User: The target is RbpA, an RNA polymerase-binding protein from Actinomycetes, and the binder is an 80-residue minibinder.

Target sequence: MSTYGQKKKAWASEWAKLRKEYLSGKLMDVLVLPVNGGTSVRWECPACGETGTPVASEKLALTAGRGHMNIHVTPEDIQALEDMKVRRMPPELLSPFQRRRRDELEAHDQ

Starting binder: NKIIIYIVSPDGEIEIEVDPNATTAEVVEAIVKVAEDIEKKNPGYEVDIDPYAMLENITPKDLKQGDGPFTVDIDIVPKQ

In silico complex, binder last:
């Protein structure tokens, strides 16, 4: 049996996964380029040309570059994410405002 | 005034300061540099951060409003 707090934590974990999957499919990925003769790497954004500071590993460069890509999230994506959240959230965690939004979305689906 | 971000890991808590006018890129770079230091202190491990959620609640607007302090949670996981 899960407590309310355990249900909230489980949802937070699931939501992070869903949000990551959504955004990784919508945003361009960054390039990771070797520098300093290959001992370091840095990210480069193909959308705006921004580059990162060299770091020791490809994983850290990808993390930094993908963090930067948040600036390219559109208002439409923000709304789509919020709508996905209220559709997928366990009913016991929904606020009254989120419940109304979910009802609106389900009516529109018809 | 400077905006405080606490980076919370299993190793403890690291405080960093950022300018209220910092760009998203500058905040990301500051966090990643802390992550790099954590990896150096934990051989055989790597830092795990969700890059798309890292700054969800630390926007340029939040920084300029003097909001804070902020918290960024990171995990340390075995390599491979």
């Amino acid at each position: 049996m899960s407590t309310y707090g355990q249900k909230k934590k489980a949802w937070a974990s699931e939501w992070a996964k869903l949000r990551k999957e959504y955004l990784s499919g919508k945003l361009m990925d960054v390039l990771v380029l070797p520098v300093n003769g290959g001992t370091s790497v840095r990210w480069e954004c193909p959308a705006c040309g921004e580059t990162g500071t060299p770091v020791a590993s490809e994983k850290l460069a990808l993390t930094a570059g993908r963090g930067h890509m948040n600036i390219h999230v559109t208002p439409e994506d923000i709304q789509a994410l919020e709508d996905m959240k209220v559709r997928r959230m366990p009913p016991e965690l929904l606020s009254p405002f989120q419940r109304r939004r979910r009802d609106e979305l389900e009516a529109h689906d018809q | 005034n400077k905006i405080i971000i606490y980076i919370v890991s299993p190793d403890g808590e690291i405080e960093i300061e950022v300018d209220p006018n910092a760009t998203t890129a500058e905040v990301v770079e500051a966090i990643v540099k802390v992550a790099e230091d954590i990896e150096k202190k934990n051989p055989g491990y790597e830092v795990d951060i969700d890059p798309y959620a890292m700054l969800e609640n630390i926007t340029p607007k939040d920084l300029k409003q003097g909001d804070g302090p902020f918290t960024v949670d990171i995990d340390i996981v075995p390599k491979q």

What is the site like?

Reply: It is mostly helical, with loops and a little strand, and mixes nonpolar, polar and charged side chains. All structures and binding effects here are computed, not measured. Each mutant is compared with the baseline, the best design so far.

User: Do E29H, E36W, D50F and M54V together improve predicted binding?

Reply: No, predicted binding declines, and no reliable pose emerges. In the baseline, binder Glu29 hydrogen-bonds to target Trp43 and Thr53, and binder Glu36 to the target's Ala56 backbone. Replacing them may cost those bonds, but no mutation can be singled out.

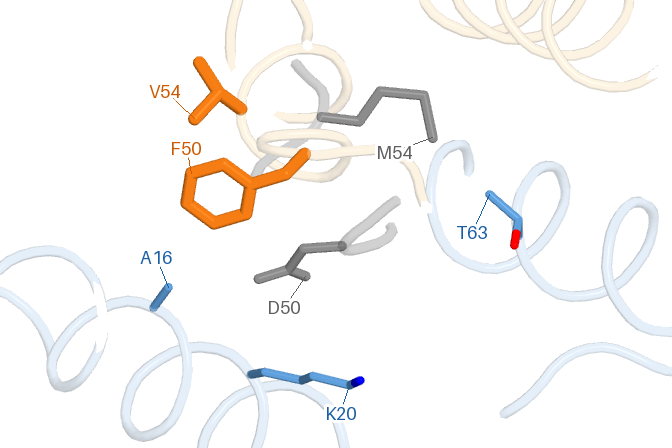
D50F and M54V on the baseline pose near target Ala16, Lys20 and Thr63, with old side chains gray, new ones orange and target residues blue. The close-ups each come from a single predicted structure, whose polar contacts are dashed; a bond that most other predictions lack is treated as absent in the text.

User: Would T24Y, V32A, I49M and Y52D disrupt modelled binding?

Reply: Yes, modelled binding is disrupted, and the binder's placement is uncertain. Binder Val32 normally rests against target Leu60 and Ala64, and binder Tyr52 against a patch including target Lys20, Leu23 and Arg66. Smaller replacements plausibly cover these surfaces less well.

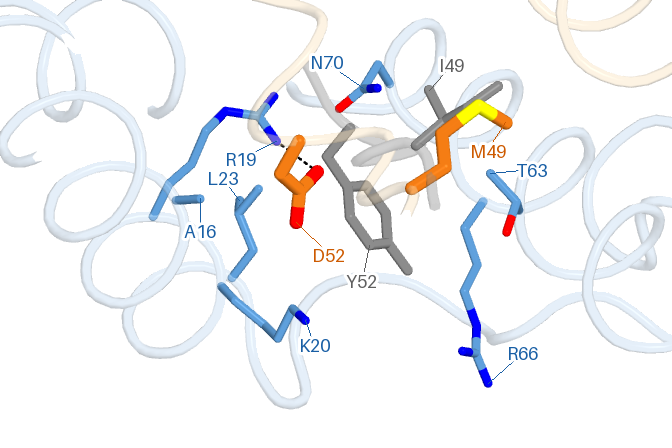
Y52D and I49M with target Arg19, Lys20, Leu23, Thr63 and Arg66.

User: Are E36R, I49K, D50A and A53G expected to damage the interface?

Reply: Yes, binding is expected to suffer, with no dependable pose. The set removes negative charges and adds positive ones, including where binder Ile49 meets target Thr63. That may suit the site's lysines and arginines poorly.

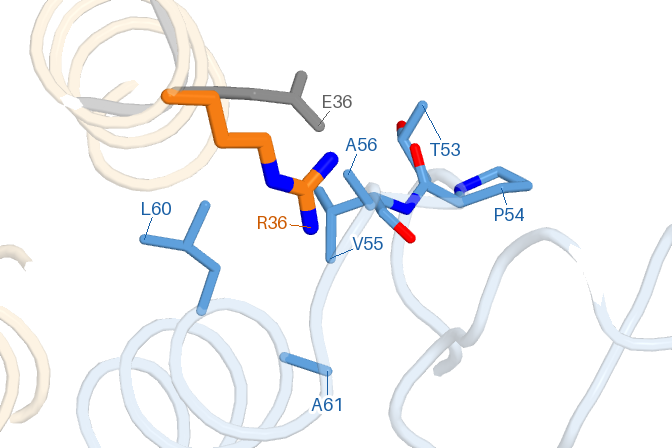
E36R on the baseline pose, with target Val55, Ala56 and Leu60.

User: Quick check on V47I: gain, loss, or wash?

Reply: A predicted wash. This binder strand position hydrogen-bonds to target Lys59 through its backbone, which either side chain allows. A bond also appears between binder Glu56 and target Trp15, without evident benefit.

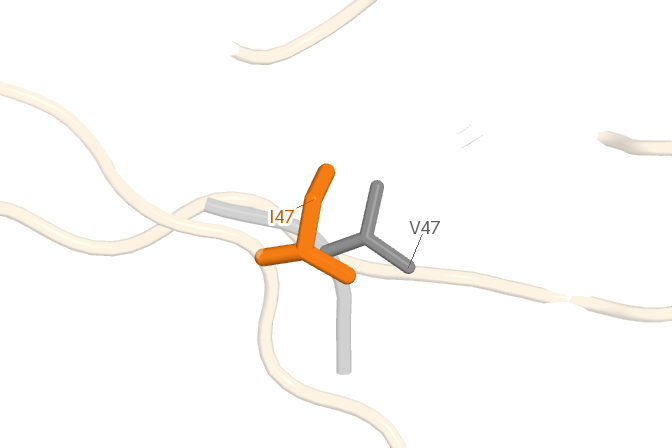
V47I, with no target residue near enough to draw.

User: Do E29T, E36L, V47K and A53D strengthen the modelled hold?

Reply: No, modelled binding gets weaker, and the complex is too uncertain to inspect. Binder Glu29 and Glu36 are again both replaced. Threonine has less reach and leucine's side chain cannot hydrogen-bond, which may contribute.

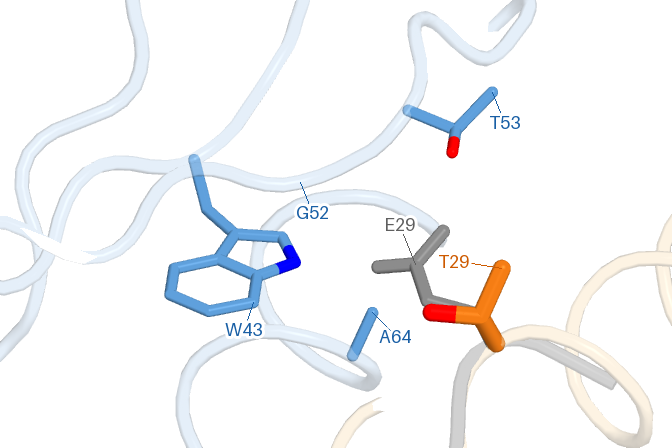
E29T on the baseline pose, with target Trp43, Gly52 and Thr53.

User: How would predicted binding shift with E29L alone?

Reply: Predicted binding would probably not shift. Binder Leu29 gives up the hydrogen bonds to target Trp43 and Thr53 but still leans on the latter, while binder Val32 picks up target Val55. Nonpolar contact may compensate. The starting design remains the baseline.

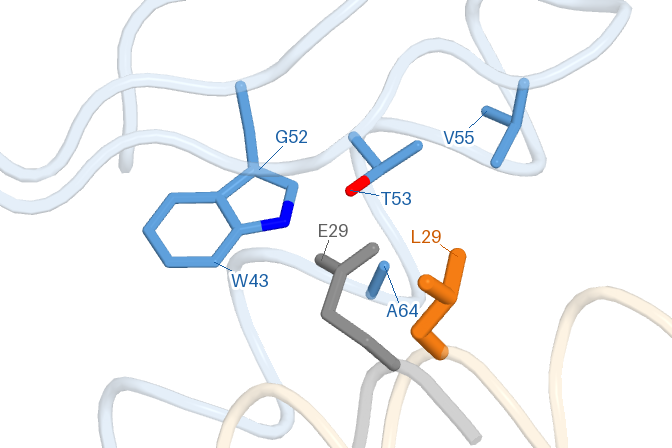
E29L with target Trp43, Thr53 and Val55.

User: Against that baseline, do E29D, I49Y, D50N and E56W improve predicted binding?

Reply: No, predicted binding declines. The binder gains bulky rings near target Thr63 and Arg19 and loses acidic groups near the target's Arg19 and Lys20. Either could matter, but without a trustworthy pose the cause stays open.

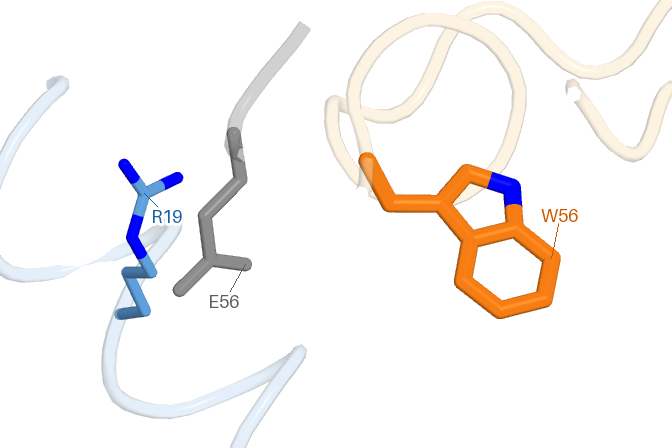
E56W on the baseline pose, with target Arg19.

User: Would A25T disrupt modelled binding?

Reply: No, it greatly enhances modelled binding. Ala25, on the binder's first helix, only grazes target Glu50 and His68. Threonine nestles against target Trp43 and Glu50 and hydrogen-bonds to His68, so its methyl and hydroxyl seem to fill an underused, partly polar spot. Binder Asp48 also gains a salt bridge to target Lys59. This mutant becomes the baseline.

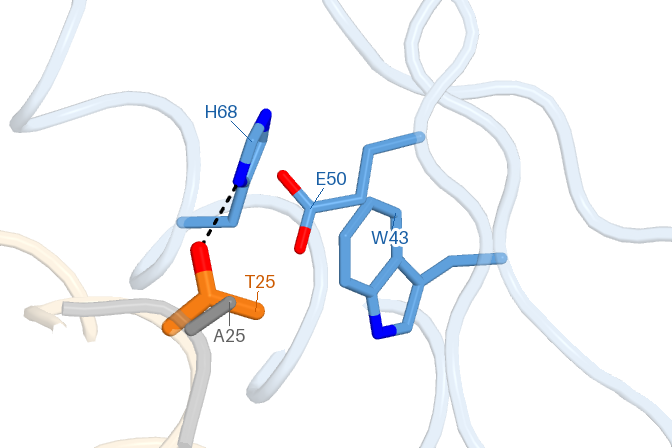
A25T with target Trp43, Glu50 and His68.

User: Is E36Y expected to damage the interface?

Reply: Yes, binding is expected to suffer. Binder Glu36 lies against target Val55 and Leu60 and hydrogen-bonds to the Ala56 backbone. Tyrosine keeps only the Leu60 contact, and other binder contacts with target Lys59 and Leu60 drop away. A flexible carboxylate probably fits this target loop better than a ring.

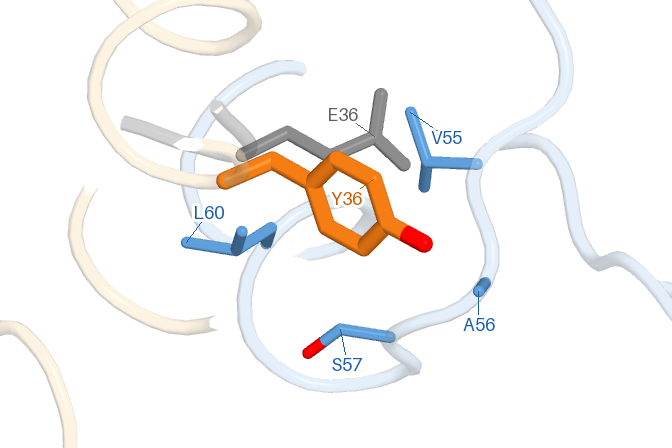
E36Y with target Val55, Ala56, Ser57 and Leu60.

User: E29W, I49Q, P51H and A53S: gain, loss, or wash?

Reply: A large predicted loss, with no credible pose. Binder Pro51 ordinarily sits against target Thr63 and Arg66, its backbone bonded to target Asn70. Losing its rigid ring may matter, though the other mutations could too.

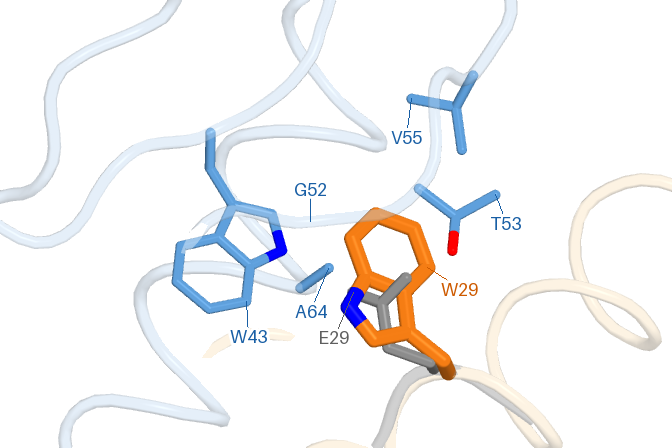
E29W on the baseline pose, with target Trp43, Thr53 and Val55.

User: Do T24Y, D48E, I49M and A53G strengthen the modelled hold?

Reply: Yes, they strengthen modelled binding, and all enter the baseline. Binder Tyr24 keeps threonine's contact with target Ile71 and adds packing and a hydrogen bond with target Asn70. Binder Glu48 still pairs with target Lys59, Met49 still meets target Thr63, and Gly53 stays marginal. Elsewhere, binder Asp50 gains a salt bridge to target Arg19, while binder Tyr52 loses its backbone bond to that arginine.

Tyrosine's reach is a plausible contributor, but is not isolated. T24Y and I49M also appear in the earlier mutant with V32A and Y52D, which casts suspicion on the latter pair, although the backgrounds differ.

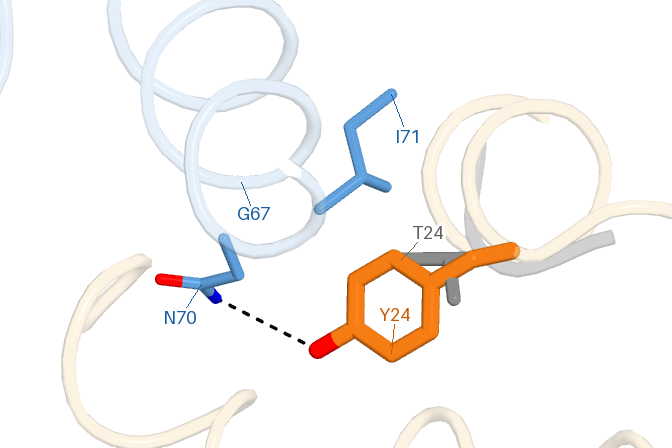
T24Y with target Gly67, Asn70 and Ile71.

User: How would predicted binding shift with E39D, P51E, M54Q and L55F?

Reply: It is predicted to weaken sharply. Binder Glu51 forms a salt bridge with target Arg66 but forfeits proline's packing and backbone bond. Binder Phe55 meets target Thr63 and Gly67 in place of leucine's partners, target Leu23, Asn70 and Val73. The shorter binder Asp39 loses target Leu60. The new charge pair apparently cannot offset this rearrangement.

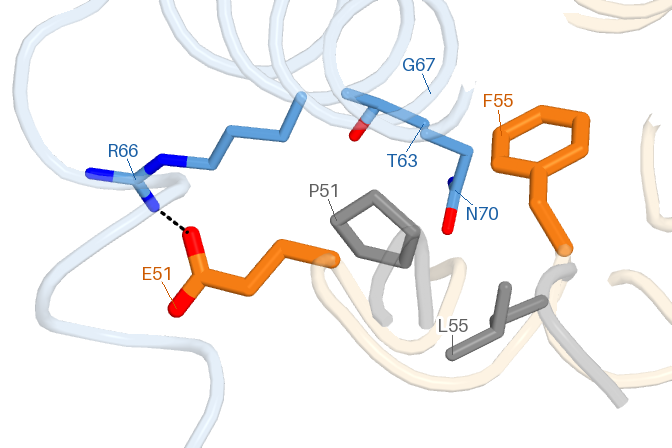
P51E and L55F with target Thr63, Arg66, Gly67 and Asn70, the baseline binder overlaid on the new pose.

User: Compared with the baseline, does E46W improve predicted binding?

Reply: No, predicted binding is on a par, so the baseline stands. Binder Glu46 packs and forms a salt bridge with target Lys59, which tryptophan merely brushes. That bridge seems dispensable, perhaps because binder Glu48 pairs with the same lysine.

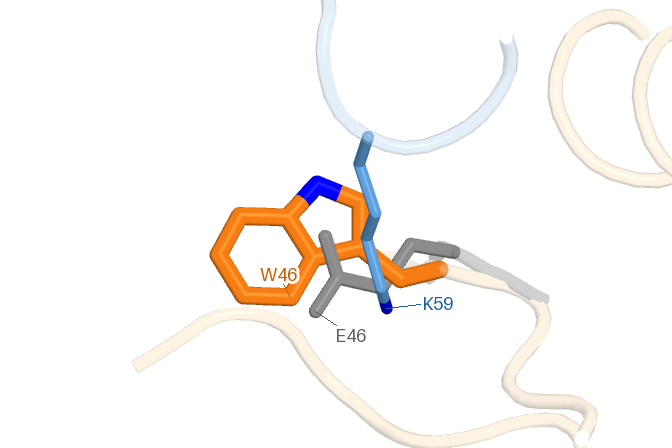
E46W with target Lys59.

User: Would D50K disrupt modelled binding?

Reply: Yes, modelled binding is disrupted. Asp50, in a binder loop, pairs with target Arg19, whereas lysine finds no lasting partner. Neighbouring binder Pro51 leaves target Thr63, Arg66 and Asn70 for target Ala16, suggesting that the charge reversal displaces this segment.

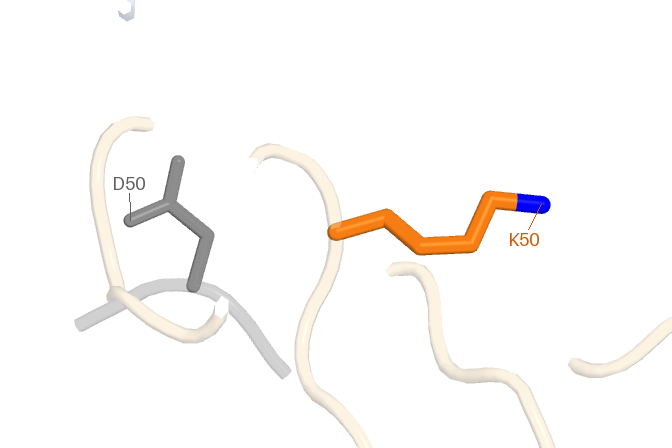
D50K, the baseline binder overlaid on the new pose, with no target residue near enough to draw.

User: Are E29L, E56D, I58M and I76V expected to damage the interface?

Reply: No, binding is expected to hold level, and the baseline is unchanged. Binder Asp56 preserves glutamate's hydrogen bond to target Trp15 and salt bridges to target Arg19 and Lys85, so charge may matter more than length here. Binder Leu29 again rests on target Thr53, and binder positions 58 and 76 make no consistent target contact either way.

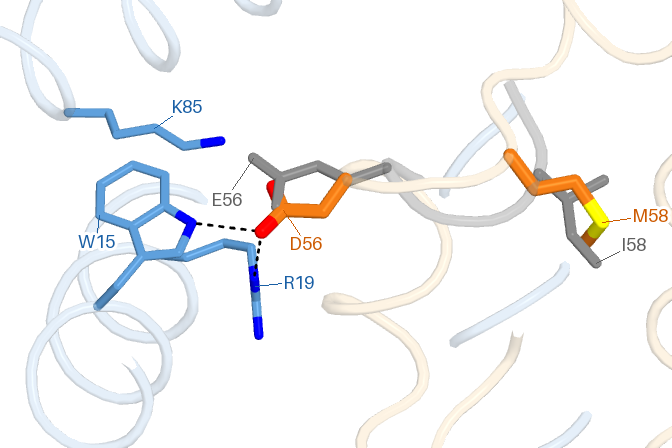
E56D and I58M with target Trp15, Arg19 and Lys85.

User: P51Q: gain, loss, or wash?

Reply: A predicted loss. Binder Gln51 still touches target Thr63 and Arg66, and trades the backbone bond to target Asn70 for bonds to Arg66 and Gly67. However, binder Asp50 loses target Arg19, and binder Leu55 loses target Leu23 and Val73. Proline probably helps position its neighbours at the start of the binder's second helix.

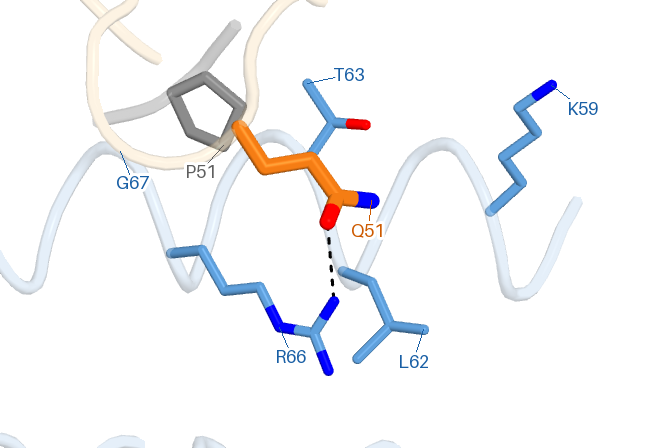
P51Q with target Thr63, Arg66 and Gly67.

User: Do A35Q, E36K, Y52M and L55F strengthen the modelled hold?

Reply: No, modelled binding gets far weaker, with no convincing placement. The set reverses binder Glu36's charge and replaces binder Tyr52 and Leu55, which both touch target Leu23. Disturbing both helices may explain the size of the drop, but individual effects are unresolved.

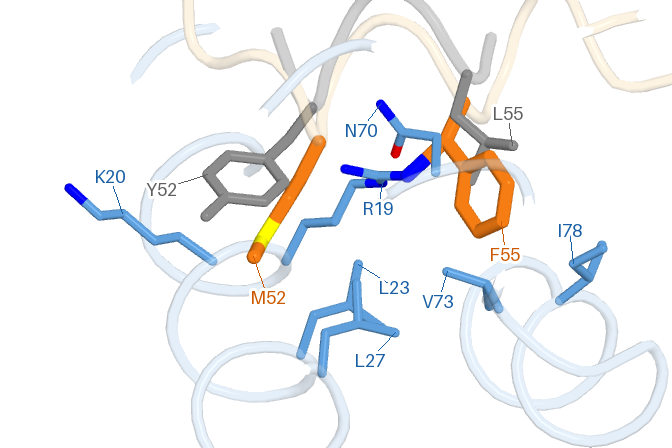
Y52M and L55F with target Lys20, Leu23, Asn70 and Val73.

User: Which design comes out best overall?

Reply: The one carrying T24Y, A25T, D48E, I49M and A53G. It is predicted to bind far better than the start, with a confidently modelled interface.

Its sequence: NKIIIYIVSPDGEIEIEVDPNATYTEVVEAIVKVAEDIEKKNPGYEVEMDPYGMLENITPKDLKQGDGPFTVDIDIVPKQ

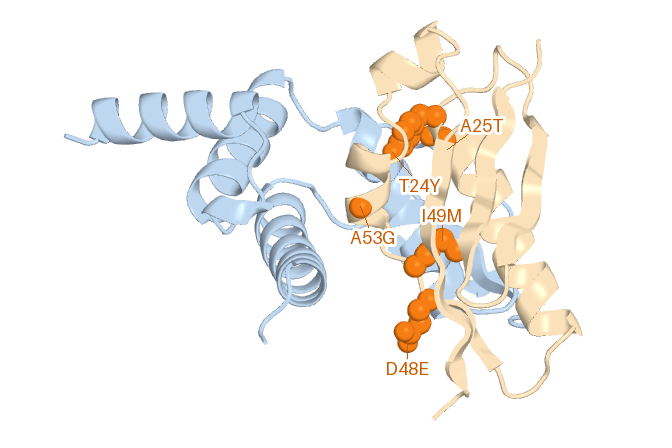
The whole complex, with the target pale blue, the binder pale orange and side chains that differ from the start as orange spheres.

User: What does this target want from a binder?

Reply: On the binder's first helix, the predictions favor threonine at 25 against target Trp43, Glu50 and His68, and glutamate at 36 by the target's Ala56 backbone. Tyrosine at 24, reaching target Asn70 and Ile71, is favored as part of a group. Binder valines 28 and 32 supply compact nonpolar packing around target Ala64, though neither is varied alone.

Further along, they favor proline at 51 against target Thr63 and Arg66, with binder Tyr52 and Leu55 covering target Leu23. Acidic binder side chains meet the target's positive charges: 48 faces Lys59, 50 faces Arg19, and 56 faces Arg19 and Lys85. The binder tolerates leucine at 29, tryptophan at 46 and isoleucine at 47.

The predictions argue against tyrosine at 36, lysine at 50, and replacing binder Pro51, even with a side chain that offers new hydrogen bonds.